# Substitutions in a minibinder against a bacterial two-component system response regulator

The target was a bacterial two-component system response regulator.

Target sequence: MHKTIVYIEDDTEMIELIRLALDKRGFEIIGALGGSKGLEIIFETIPDLILLDLMMPEMDGWDVFHQIKSNESTKNIPIVIISAKAQPIDRLLGIEIAKVDDYLTKPFKIQELVDSIERQLQ

Starting binder sequence: MIESIIRARREGGRYIYLVLLHDTETDDEYIFVEESPRLSAPEFVEYGLRRIAETMREYGLNPDPESLRNAREVLRARAEALQ

Predicted complex (target, then binder):
């Protein structure tokens, strides 16, 4: 069973670390460097799940989220947020207002990410 | 022991550390990002090491001398790459 995950992040090193951690757990990760490239890849591939990092200086991660949700072909793809923004208000805004599918704050145990992905892909 | 994989960059007088911790006994892994206050280059290694040790404690991991020596060696290599 091959599931395609697009990880939108503008830090190449973070993409490499997440890929390193998830490869041994059997997920196929397509790293997308930055919001614009990420949207392009998402619209071309229609992945099974999207990992989205909010800490992208050139494009607001929420803008990326909204663009995905406004497109009929992609709006139903699960989105898991990964963020260093650990304030309770940031998590509340993501879960309760934007209705993201999951929100993980750094630091986190890699198994928490795996569990979230598996829940969304049921 | 806890093995550290560390990436780092300098942004505007601050350092950003990207850290993956791997517990070789349990195979558990942990990831975190640390943005430092303004630091000089000589402060990079010891600041990163303190934050790594603190994060280990927060997750109930033992920052034993072998694990900290590994982290320091990796941080020193990153400091050279940042020059």
């Amino acid at each position: 069973m091959h599931k395609t995950i697009v990880y939108i992040e503008d830090d190449t090193e973070m993409i490499e670390l997440i890929r390193l951690a998830l490869d041994k757990r059997g997920f196929e990760i397509i790293g997308a460097l930055g919001g614009s490239k990420g949207l392009e890849i998402i619209f071309e591939t229609i992945p099974d799940l999207i990992l989205l990092d909010l800490m992208m200086p050139e494009m607001d991660g929420w803008d990326v989220f909204h663009q995905i949700k406004s497109n009929e072909s992609t709006k139903n793809i699960p989105i898991v947020i990964i963020s260093a923004k650990a304030q309770p208000i940031d998590r509340l805004l993501g879960i309760e207002i934007a209705k993201v599918d999951d929100y993980l704050t750094k630091p986190f145990k890699i198994q928490e990410l795996v569990d979230s992905i598996e829940r969304q892909l049921q | 022991m806890i093995e550290s994989i560390i990436r780092a960059r300098r942004e505007g007088g601050r350092y950003i550390y990207l850290v993956l911790l791997h517990d070789t006994e349990t195979d558990d892994e942990y990831i975190f990002v640390e943005e430092s206050p303004r630091l000089s280059a000589p402060e990079f290694v010891e600041y990163g090491l303190r934050r790594i040790a603190e994060t280990m404690r927060e997750y109930g991991l033992n920052p034993d001398p072998e694990s900290l020596r590994n982290a320091r060696e990796v941080l020193r290599a990153r400091a050279e790459a940042l020059q």

All structures and binding effects described here were computed, and none was measured.

## 1. Candidate L20I

Predicted affinity fell with L20I, in the binder's second strand. The leucine had only grazed target L17 and I110, yet with isoleucine the binder could not be placed reliably. Such light contacts did little to explain the loss, though branching next to the backbone may have fitted poorly here. The starting design remained the current lead.

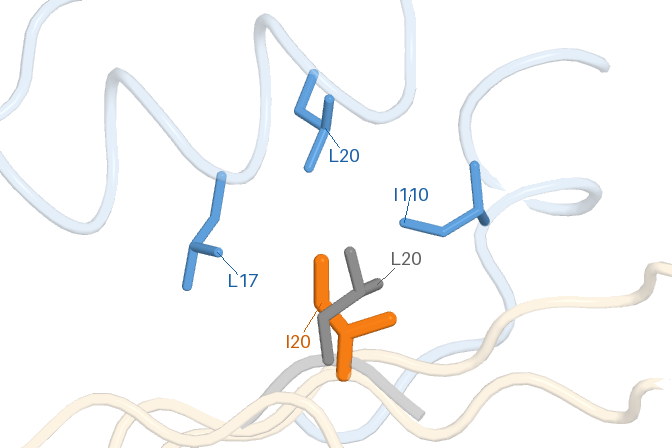
Binder L20I, with the old side chain in gray, the new one in orange, and target L17, L20 and I110 in blue. Throughout, dashed lines are the polar contacts of just the one model drawn; the text counts only contacts that most of the models share.

## 2. Candidate I31R

The third-strand substitution I31R was far inferior by the score and was dropped. Isoleucine had nestled among target M14, L17, I18, F108 and I110, while its backbone hydrogen-bonded to that of F108. With arginine, no dependable complex emerged, probably because a long, charged side chain is costly to bury in a hydrophobic patch.

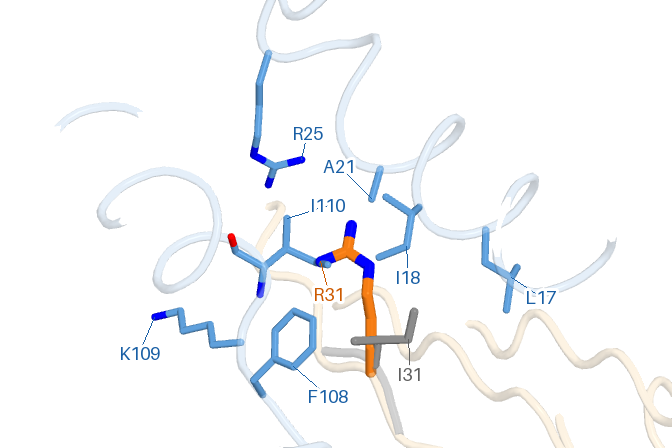
Binder I31R laid onto the earlier design's pose, with target L17, I18, A21, R25, F108, K109 and I110.

## 3. Candidate V33M

Further along the third strand, V33M left predicted affinity about the same and was not kept. Valine had rested against target K106, whereas methionine found no lasting partner. That suggested the valine's contact had been worth little.

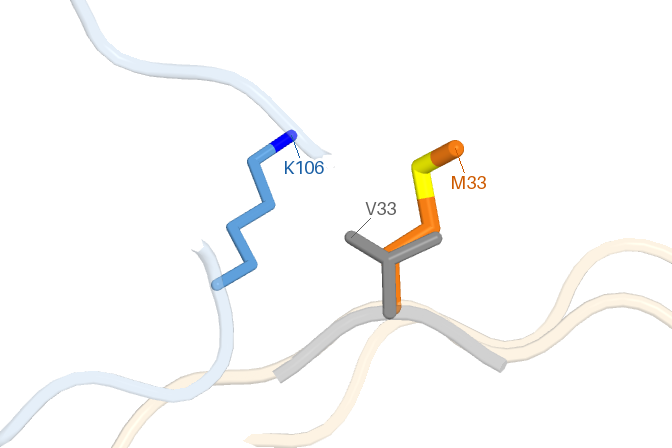
Binder V33M beside target K106.

## 4. Candidate E29I

The modelled interaction got weaker with E29I, also in the third strand. Glutamate had formed salt bridges with target K24 and R25, and had met target I110 through both packing and a backbone hydrogen bond. The isoleucine variant had no convincing placement, plausibly because it offered those basic residues no opposite charge. The current lead kept E29.

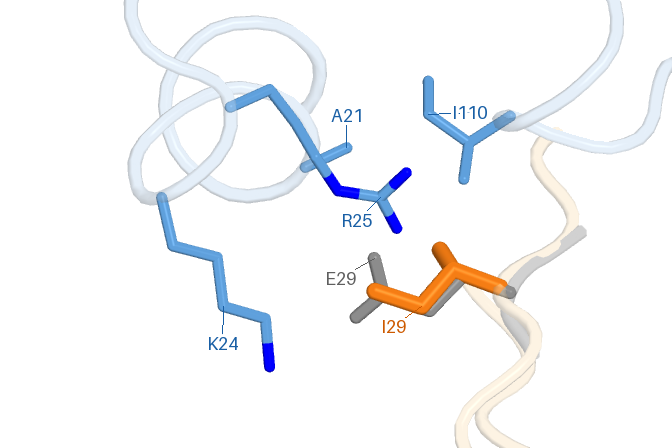
Binder E29I with target A21, K24, R25 and I110.

## 5. Candidate L18A

Predicted affinity rose with L18A, in the second strand, and this candidate became the current lead. Leucine had lain against target E13 and M14, while alanine touched E13 and L17. New contacts also appeared nearby: binder I5 with target L20, binder R7 with target E16, and binder L20 with target L17. The smaller side chain seemed to let the binder's sheet settle more closely against the target helix.

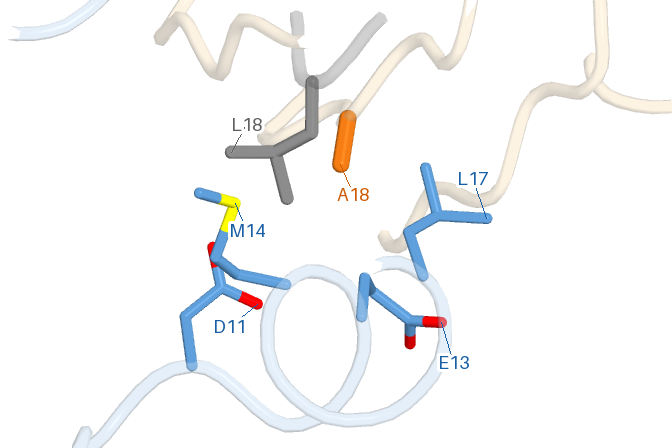
Binder L18A with target D11, E13, M14 and L17.

## 6. Candidate R7D

In the first strand, R7D made the modelled interaction much weaker and was set aside. Arginine had stretched across target E13, E16 and L17, forming a salt bridge with E13. Aspartate gave no trustworthy bound structure. Reversing the charge beside these glutamates likely turned attraction into repulsion, and the short side chain also lacked arginine's reach.

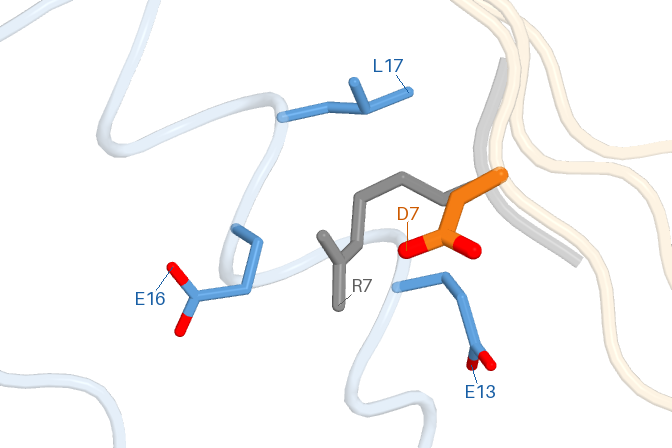
Binder R7D with target E13, E16 and L17.

## 7. Candidate A8K

With A8K, at the next position in that strand, predicted affinity fell sharply, so the current lead stood. Alanine had merely brushed target E13, and the lysine variant could not be positioned with confidence. Although lysine might seem a natural partner for a glutamate, nearness alone does not ensure a salt bridge. The contacts left the size of this loss unexplained.

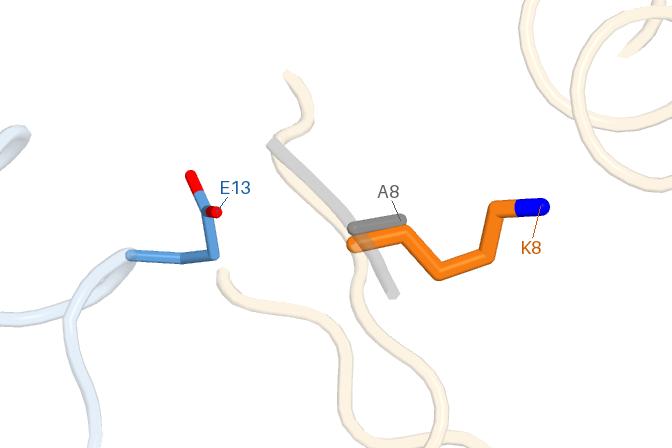
Binder A8K near target E13.

## 8. Candidate Y59I

Y59I, in the binder's first helix, was superior by the score and joined L18A in the current lead. Tyrosine had leaned on target P107 and F108 and hydrogen-bonded to their backbone. Isoleucine retained only the packing against P107, and binder L20 lost a contact with target A21. A compact nonpolar side chain may have suited the proline ring, but the contacts alone did not account for the gain.

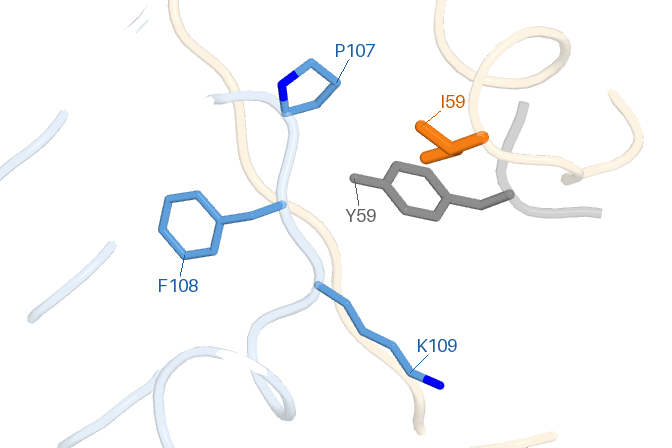
Binder Y59I with target P107, F108 and K109.

## 9. Candidate Y30E

A large fall in predicted affinity followed Y30E, in the third strand, and it was rejected. Tyrosine had lain along target K109, and glutamate touched both F108 and K109. However, binder D28 lost its packing and salt bridge with K109, and binder T55 came away from target P107. One possible cause was that a second acid so close to D28 disturbed an existing charge pair.

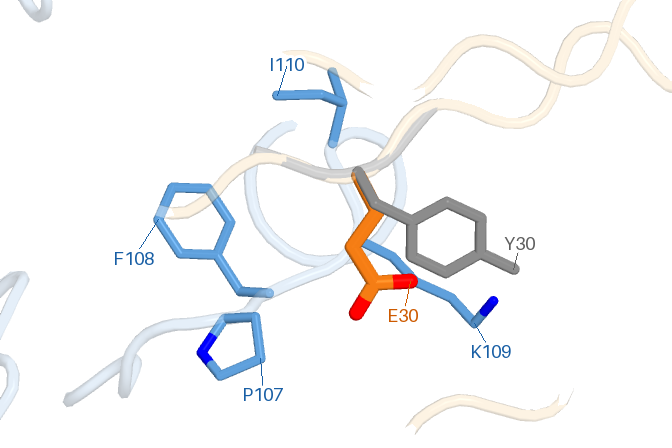
Binder Y30E with target P107, F108, K109 and I110.

## 10. Candidate I5W

The candidate carrying I5W, in the first strand, was inferior by the score and went no further. Isoleucine had packed against target L20, whereas tryptophan only skimmed target L17. The large ring apparently could not use the same space, so extra hydrophobic bulk brought no extra packing.

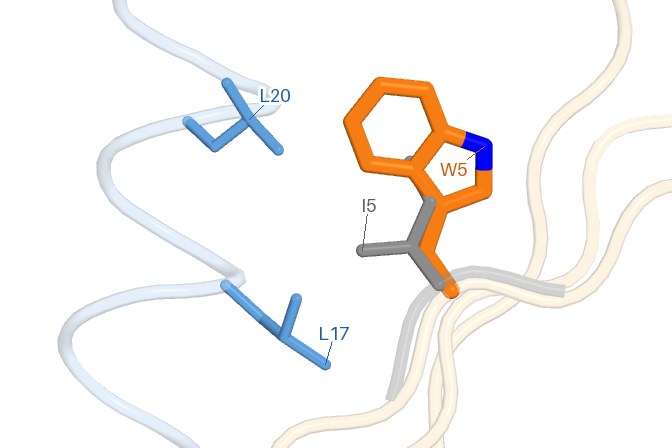
Binder I5W with target L17 and L20.

## 11. Candidate A8H

A8H weakened the modelled interaction, and the current lead kept its alanine. Both side chains made only glancing contact with target E13, but with histidine, binder V33 no longer reached target M14. Together with A8K, this hinted that larger residues at this first-strand position unsettled the binder's fit indirectly.

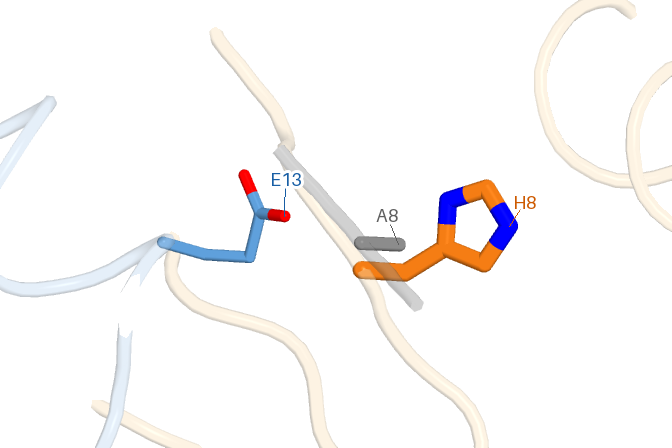
Binder A8H near target E13.

## 12. Candidate V33N

Predicted affinity rose greatly with V33N, which was carried into the current lead. Valine had by then been packing against target M14 and K106. Asparagine preserved both contacts and added hydrogen bonds to target D11 and K106, while binder R9 gained a salt bridge with target E13. An amide can both donate and accept hydrogen bonds, which probably matched these charged loop residues in a way that valine and methionine could not.

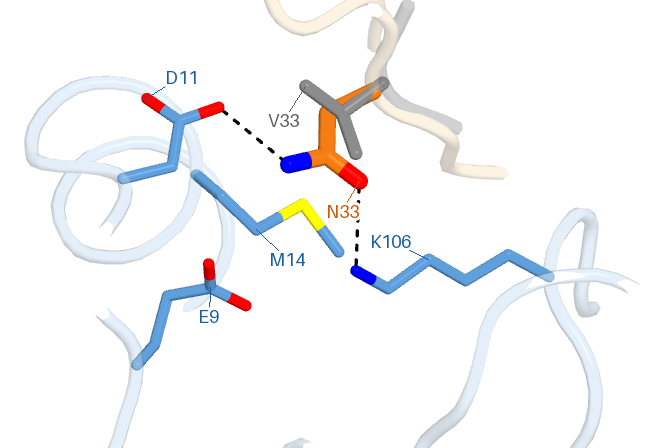
Binder V33N with target E9, D11, M14 and K106.

## 13. Candidate Y30N

Y30N came out about level by the score, and tyrosine was retained. Where tyrosine had contacted target K109, asparagine touched F108 as well. Binder D28 stopped packing against K109 but kept its salt bridge, unlike in Y30E. The comparison suggested that the aromatic ring was dispensable and that glutamate's charge had been the likelier problem.

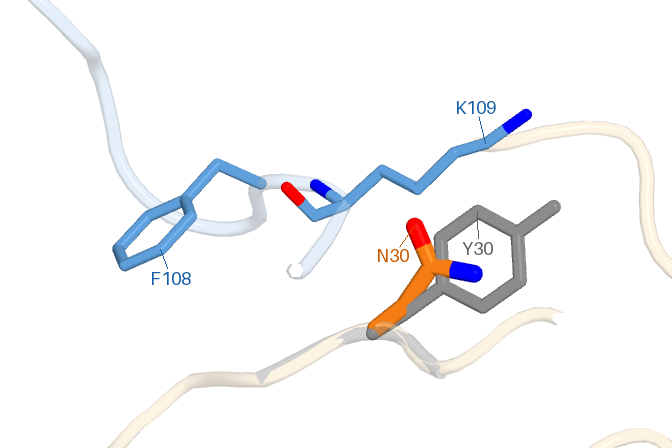
Binder Y30N with target F108 and K109.

## 14. Candidate E29D

The modelled interaction was essentially unchanged by E29D, so the current lead stayed as it was. Aspartate kept the salt bridge with target K24, along with the backbone hydrogen bond and packing at target I110. The bridge to target R25 disappeared, as did the contact of binder L20 with I110. Set beside E29I, this implied that a negative charge mattered more here than side-chain length.

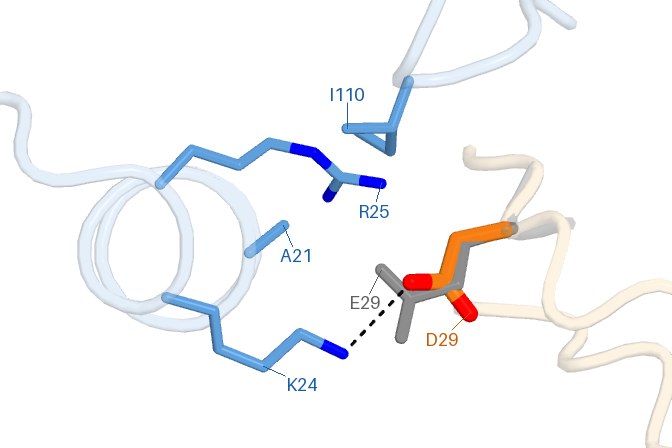
Binder E29D with target A21, K24, R25 and I110.

## 15. Candidate E80D

In the binder's second helix, E80D made no appreciable difference to predicted affinity and was not adopted. Neither acid had a persistent contact with the target, consistent with a conservative substitution outside the interface.

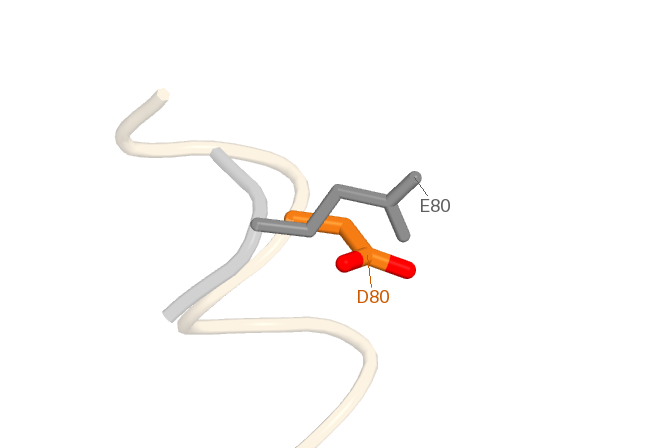
Binder E80D, with no target residue close enough to be drawn.

## 16. Candidate N33I

Predicted affinity fell with N33I, and asparagine stayed in the third strand. Isoleucine sat against target D11, M14 and K106, but its side chain could not make asparagine's hydrogen bonds to D11 and K106. Binder A18 also lost touch with target M14. This supported the inference that polar bonding, beyond simply filling space, made asparagine valuable here.

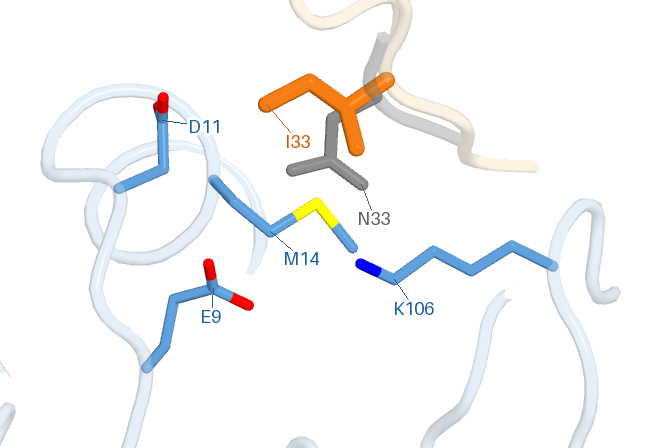
Binder N33I with target E9, D11, M14 and K106.

## The final design and what the predictions favored

The best design overall combined L18A, V33N and Y59I. It was far superior to the start by the score, and its interface was predicted with confidence.

Final binder sequence: MIESIIRARREGGRYIYAVLLHDTETDDEYIFNEESPRLSAPEFVEYGLRRIAETMREIGLNPDPESLRNAREVLRARAEALQ

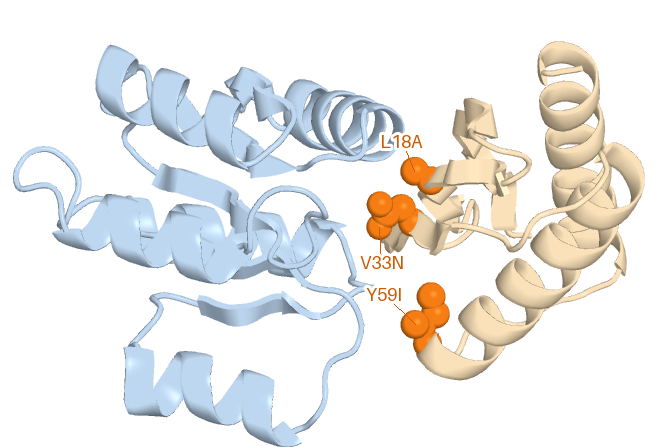
The whole final complex, with the target in pale blue, the binder in pale orange, and side chains that differ from the start as orange spheres.

The predictions favored a binder whose third strand paired with the target backbone at F108 and I110, with hydrophobic I31 seated in the patch around target M14, L17 and I18. On either side, they favored polar partners: an acid at binder position 29 facing target K24, and asparagine at 33 bonding to target D11 and K106. Binder R7 supplied positive charge toward target E13. Binder R9 and D28 formed further salt bridges, though neither was substituted.

Elsewhere on the binder, the preferred residues were alanine at 8 and 18, isoleucine rather than the aromatic tried at 5 and 59, and leucine at 20. The predictions argued against arginine at 31, an acid at 7 or 30, larger side chains at 8, and exchanging the polar groups at 29 or 33 for hydrophobic ones.